The target was isopropylmalate/homocitrate/citramalate synthase from Cyanophyceae.

Target sequence: MKDHATFIAPCSTYRGVVRPENLVFNANLQEFAQRVGFICNLETNGKLSPEEAFHELQSLWASLEGSYENLGVGQEPFGSNPQ

Starting antibody Fv, numbered sequentially along each chain: VH: QVQLVQSGAEVKKPGASVKVSCKASGYTDTNYLINWMRQAPGQGLEWMGWIFNVIGYTTYADKFQGRVTFTLDTSISTAYMELSRLRSDDTAVYYCARLDDFSKSFKLDKWGQGTLVTVSS VL: DVVMTQSPLSLPVTLGQPASISCRSSQSLVGKNGNNSLHWYLQKPGQSPQLLIYLASKRLWGVPDRFSGSGSGTDFTLKISRVEAEDVGVYYCMQLLRLIITFGQGTKLEIK

The structures and binding effects described here are plausible, but all were computed and none measured.

The first step was light Arg98Met. The arginine, in CDR-L3, lay against target Glu21 and Pro77 and hydrogen-bonded to the Glu76 backbone. Against the starting design, the substitution was predicted to leave binding about the same, and it was not kept. Methionine lost the hydrogen bond but touched target Glu21, Gln75 and Pro77, suggesting that a positive charge was dispensable here.

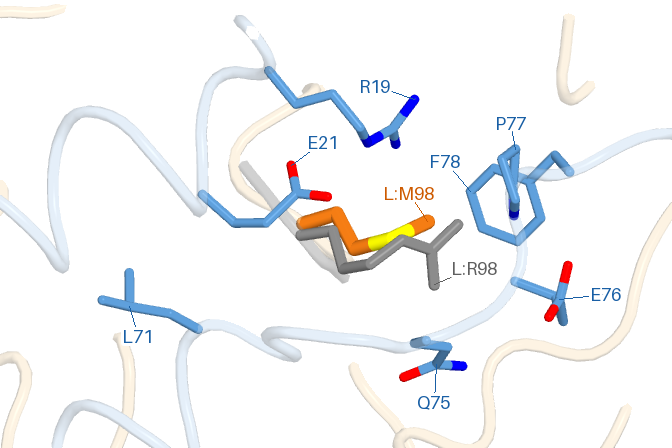
Light Arg98Met, with the old side chain in gray, the new one in orange and target residues, including Glu21, Gln75, Glu76 and Pro77, in blue. In every panel, a dashed line is a polar contact in that particular model; the text counts only contacts that most of the models share.

Heavy Phe106Glu replaced a CDR-H3 ring that rested on target Asn70 and Leu71. It was expected to weaken binding, so phenylalanine stayed. The glutamate could not be placed reliably, but a charged group was probably a poor match for the leucine surface.

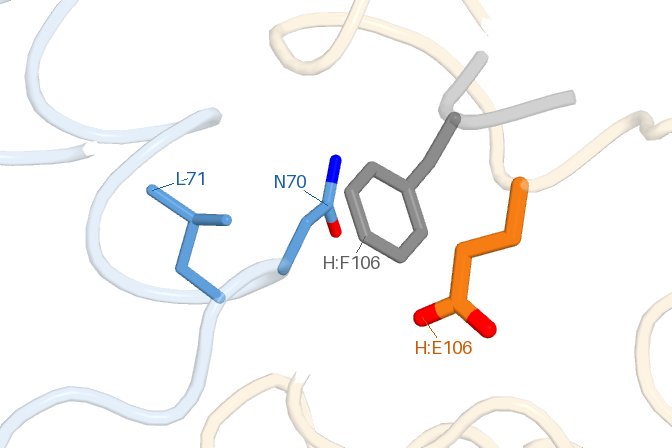
Heavy Phe106Glu beside target Asn70 and Leu71.

Heavy Tyr27Leu changed a CDR-H1 residue with no consistent target contact. The predicted verdict on binding was neutral, and tyrosine was retained. Leucine did not engage the target either, as would fit a position outside the interface.

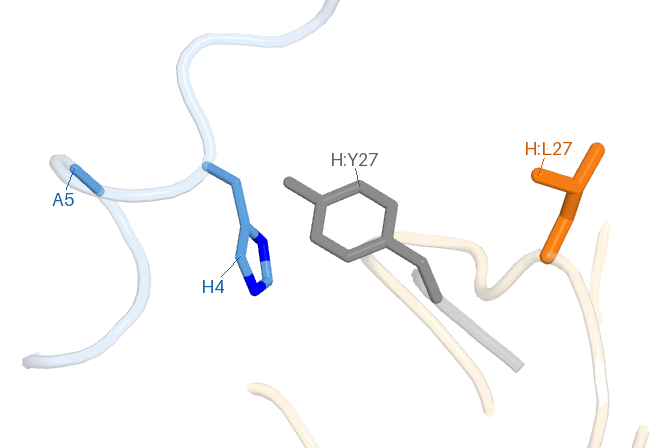
Heavy Tyr27Leu with target His4 and Ala5.

The next step paired heavy Asp29Tyr with heavy Phe106Ile. The aspartate grazed target Ala5, while the phenylalanine covered target Asn70 and Leu71. Benchmarked against the starting design, the variant ranked lower for predicted binding and was dropped. Neither new side chain could be positioned with confidence. Losing the ring may have hurt, but the two effects could not be separated.

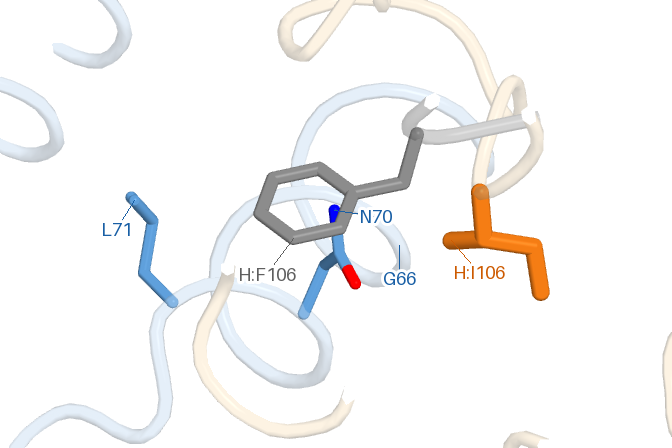
Heavy Phe106Ile with target Gly66, Asn70 and Leu71.

Heavy Asp101Val replaced a CDR-H3 aspartate that had no stable hold on the target. It was predicted to make a better binder, and the variant became the best design so far. Valine sat against target Val24, and its backbone hydrogen-bonded to target Asn28 and Ser67. Neighboring heavy Phe102 shifted from target Val24 to Asn28, Glu31 and Phe32, while heavy Asn31 and Tyr57 each lost a hydrogen bond. A small nonpolar side chain probably let the loop settle against the target helices where a carboxylate would have been costly to bury.

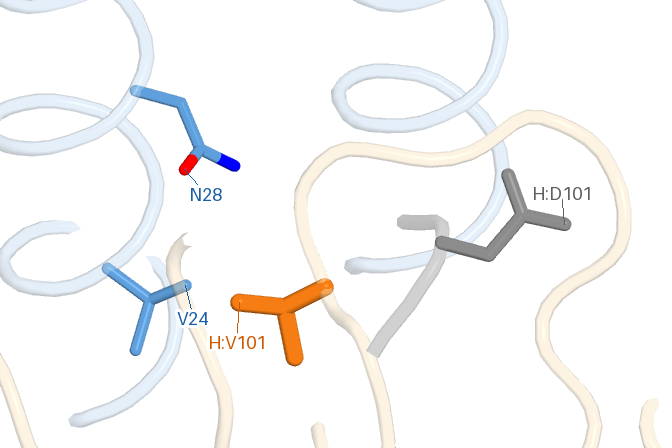
Heavy Asp101Val with target Val24 and Asn28, the old binder overlaid on the new pose.

Heavy Val54Leu and heavy Phe102Leu came together. The valine, in CDR-H2, touched target Ala27, and the phenylalanine lay among target Asn28, Glu31, Phe32, Leu60, Ser63 and Leu64. Adding the pair was expected to loosen binding, and neither was kept. Heavy Leu54 still met target Ala27, but heavy Leu102 reached only target Asn28 and Ser63. Poorer filling of that partly hydrophobic pocket was a likely cause, although this step did not isolate it.

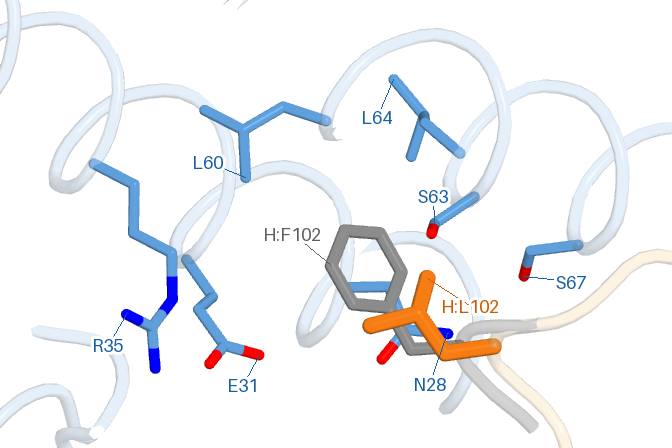
Heavy Phe102Leu with target residues including Asn28, Glu31, Leu60, Ser63 and Leu64.

Heavy Gly56Leu was combined with light Gly31Leu. The heavy glycine had no regular target partner, and the light one, in CDR-L1, only brushed target Gln75. The computed binding verdict was favorable, and both substitutions were carried forward. Light Leu31 leaned on target Asn70, heavy Leu56 formed no lasting contact, and light Val2 and Leu97 came away from target Phe78. The added packing may have helped, as may stiffer loops after the loss of two glycines, but neither substitution was tested alone.

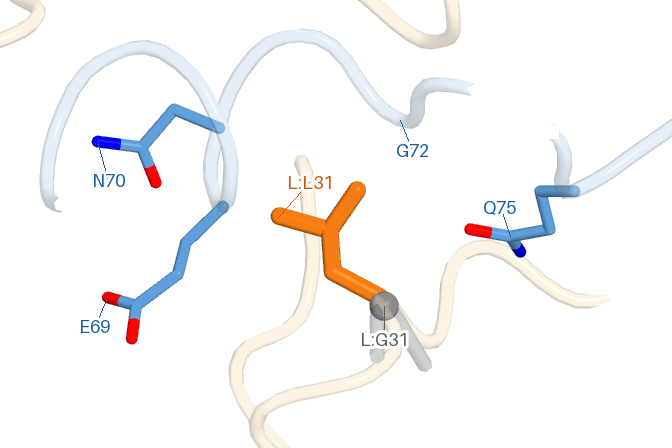
Light Gly31Leu with target Glu69, Asn70, Gly72 and Gln75.

Heavy Ser105Tyr enlarged a CDR-H3 residue that lacked a persistent target contact. Compared with the best design so far, the variant ranked higher for predicted binding and took its place. Tyrosine only skimmed target Asn70, too little to explain the result directly. Elsewhere, heavy Asn31 gained a hydrogen bond to the target Ala27 backbone and heavy Ser103 bonded backbone to backbone with target Ser67, while heavy Phe102 left target Glu31. The ring may have acted by adjusting how the loops sat.

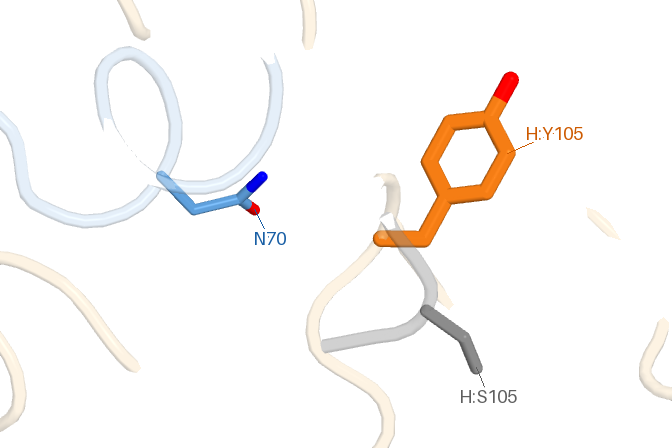
Heavy Ser105Tyr beside target Asn70.

Another step joined heavy Ile55Met and heavy Phe106Gly. The isoleucine contacted target Leu23, and the phenylalanine now spanned target Ser67, Asn70 and Leu71. The pair was predicted to leave a poorer binder and was discarded. Methionine made only glancing contact with target Cys11 and Thr13, as did glycine with target Asn70. Heavy Asp29 and Thr30 gained hydrogen bonds, but heavy Phe102 lost target Leu64 and heavy Ser103 lost its backbone bond. Removing the ring plausibly unsettled CDR-H3, though the methionine may have contributed.

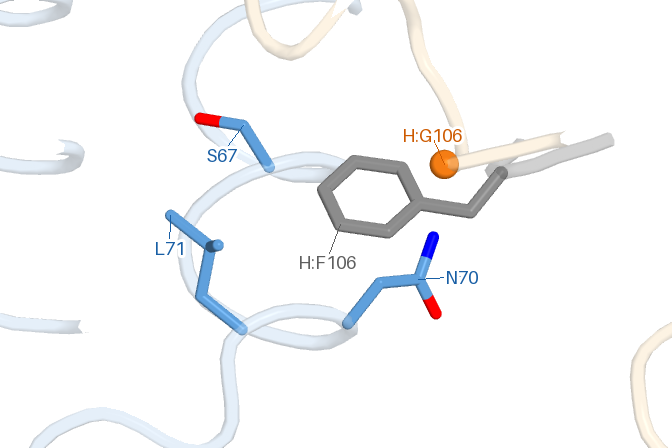
Heavy Phe106Gly with target Ser67, Asn70 and Leu71.

Heavy Ser103Tyr was tried with light Lys32Asn. The serine held its backbone bond to target Ser67, and the lysine lay along target Gln75. Together the substitutions were expected to make binding weaker, so both were set aside. Tyrosine preserved the backbone bond, and asparagine stayed on target Gln75 while adding a hydrogen bond from its own backbone. These contacts did not account for the decline.

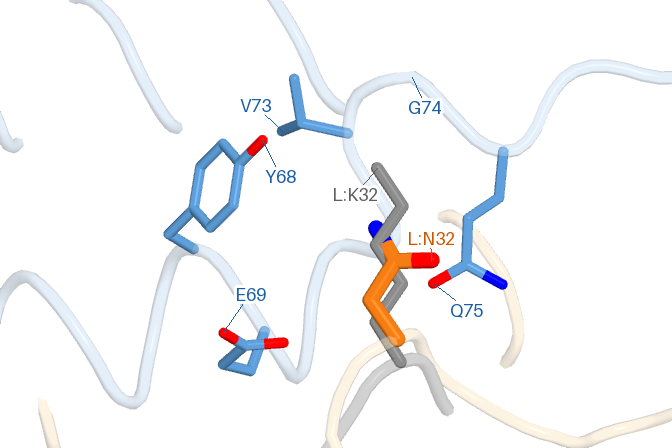
Light Lys32Asn with target Tyr68, Glu69, Val73, Gly74 and Gln75.

Light Ser28Thr accompanied light Arg98Gln. The serine had no settled contact, whereas the arginine by now formed a salt bridge with target Glu21, bonded to the backbones of Gly72, Gln75 and Glu76, and rested on Gln75 and Pro77. The modelled verdict on binding was neutral, and the pair was not adopted. Threonine just reached target Phe78. Glutamine hydrogen-bonded to target Arg19 and the backbones of Leu71, Gly72, Gln75 and Phe78, so one polar network may simply have replaced another.

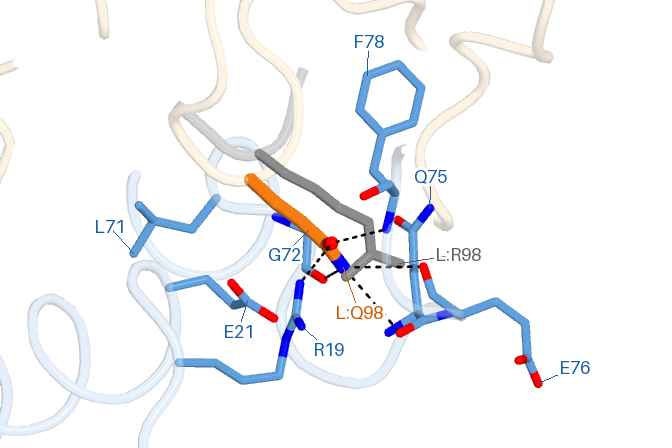
Light Arg98Gln with target residues including Arg19, Glu21, Gly72, Gln75 and Phe78.

Light Ser28Leu changed the same unengaged serine on its own. Set against the best design so far, the variant ranked about equally for predicted binding, and serine remained. Leucine found no steady partner either, which probably explained the lack of effect.

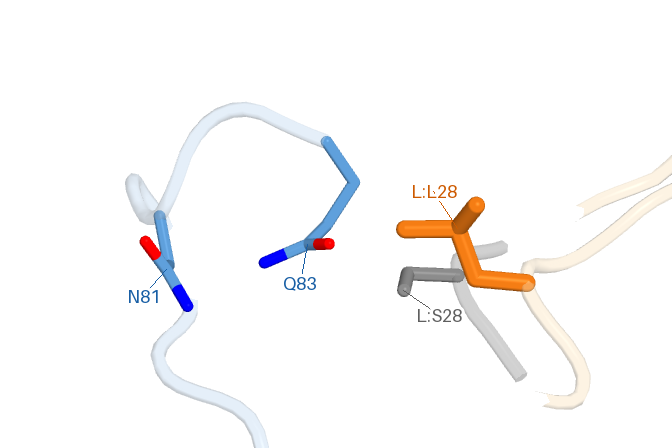
Light Ser28Leu with target Asn81 and Gln83.

Heavy Val54Ile lengthened a side chain that sat against target Cys11 and Ala27. It was predicted to leave binding essentially unchanged and was not taken forward. Isoleucine met the same two residues, so the extra carbon apparently added little.

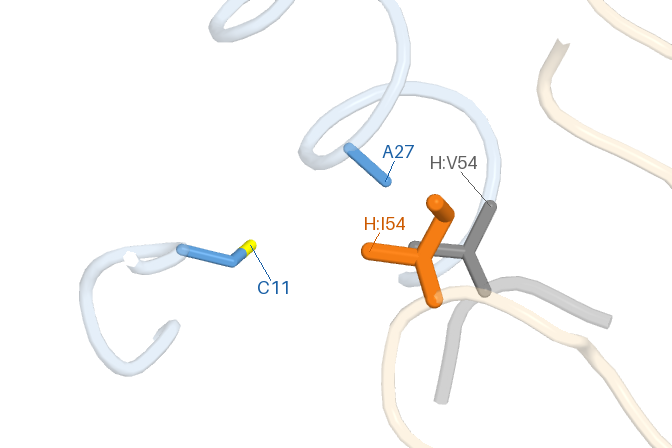
Heavy Val54Ile beside target Cys11 and Ala27.

Heavy Ile55Thr put a smaller, polar residue where isoleucine touched target Leu23. Adding it was expected to tighten binding, and it joined the best design so far. Threonine itself had no consistent contact. However, heavy Asp29 now lay against target Ile8 and bonded to its backbone, and heavy Thr30 bonded to target Glu31. Less bulk may have let CDR-H1 approach, although the same contacts had appeared in the lower-ranked heavy Ile55Met and Phe106Gly pair and so did not guarantee a gain.

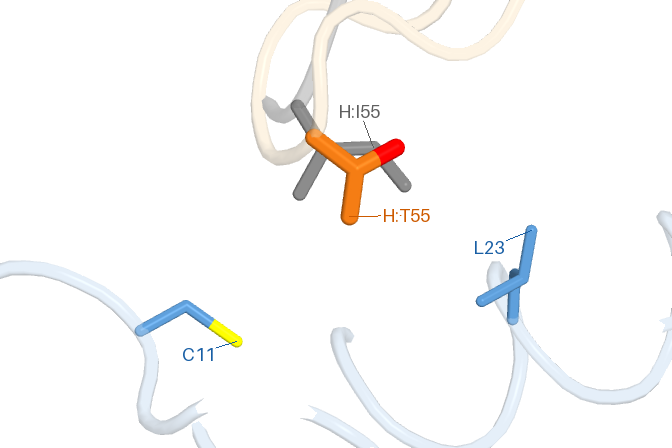
Heavy Ile55Thr with target Cys11 and Leu23.

Heavy Phe102Asn replaced the ring lodged among target Asn28, Glu31, Phe32, Leu60, Ser63 and Leu64. The predicted binding verdict was strongly unfavorable, and phenylalanine was kept. Asparagine touched only target Asn28, and heavy Asp29 lost its contacts with target Ile8 and Arg35. A short polar amide presumably could neither fill the pocket nor match its hydrophobic wall.

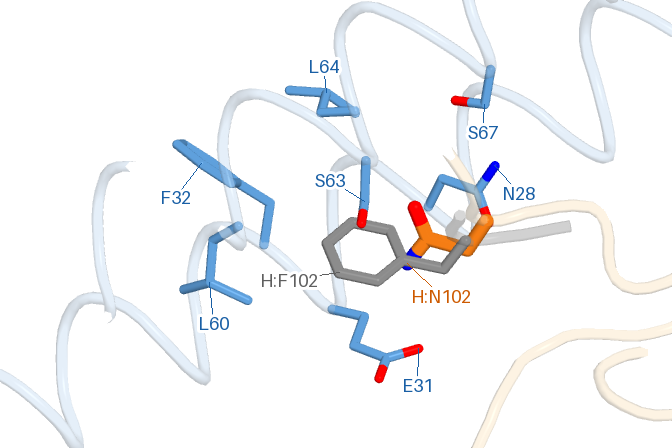
Heavy Phe102Asn with target Asn28, Glu31, Phe32, Leu60, Ser63, Leu64 and Ser67.

The best design overall carried heavy Ile55Thr, Gly56Leu, Asp101Val and Ser105Tyr, together with light Gly31Leu. It ranked far above the start for predicted binding, and its interface was modelled with confidence.

Final sequence: VH: QVQLVQSGAEVKKPGASVKVSCKASGYTDTNYLINWMRQAPGQGLEWMGWIFNVTLYTTYADKFQGRVTFTLDTSISTAYMELSRLRSDDTAVYYCARLDVFSKYFKLDKWGQGTLVTVSS VL: DVVMTQSPLSLPVTLGQPASISCRSSQSLVLKNGNNSLHWYLQKPGQSPQLLIYLASKRLWGVPDRFSGSGSGTDFTLKISRVEAEDVGVYYCMQLLRLIITFGQGTKLEIK

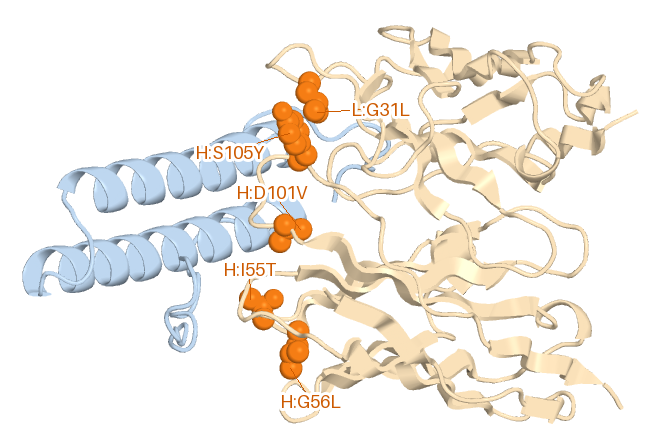
The whole final complex, with the target in pale blue, the binder in pale orange and the side chains that differ from the start as orange spheres.

For this target, the predictions favored an interface built around CDR-H3: a small hydrophobic residue at heavy 101 against target Val24, phenylalanine at heavy 102 reaching target Phe32, Leu60 and Leu64, and phenylalanine at heavy 106 over target Asn70 and Leu71. Hydrogen bonds from the loop's backbone to target Asn28 and Ser67 accompanied this packing. Around it, heavy Asp29, Thr30 and Asn31 supplied polar contacts, and the rings of heavy Trp50, Phe52 and Tyr57 covered target Pro20, Leu23, Val24 and Ala27.

At the edges, the predictions preferred tyrosine at heavy 105, threonine at heavy 55 and, as a pair, leucines at heavy 56 and light 31. They tolerated the alternatives tried at heavy 27, light 28 and light 98, and either valine or isoleucine at heavy 54. They argued against aspartate at heavy 101, the combination of heavy Ser103Tyr with light Lys32Asn, every variant that removed the ring at heavy 102 or 106, and most strongly the short, polar asparagine at heavy 102.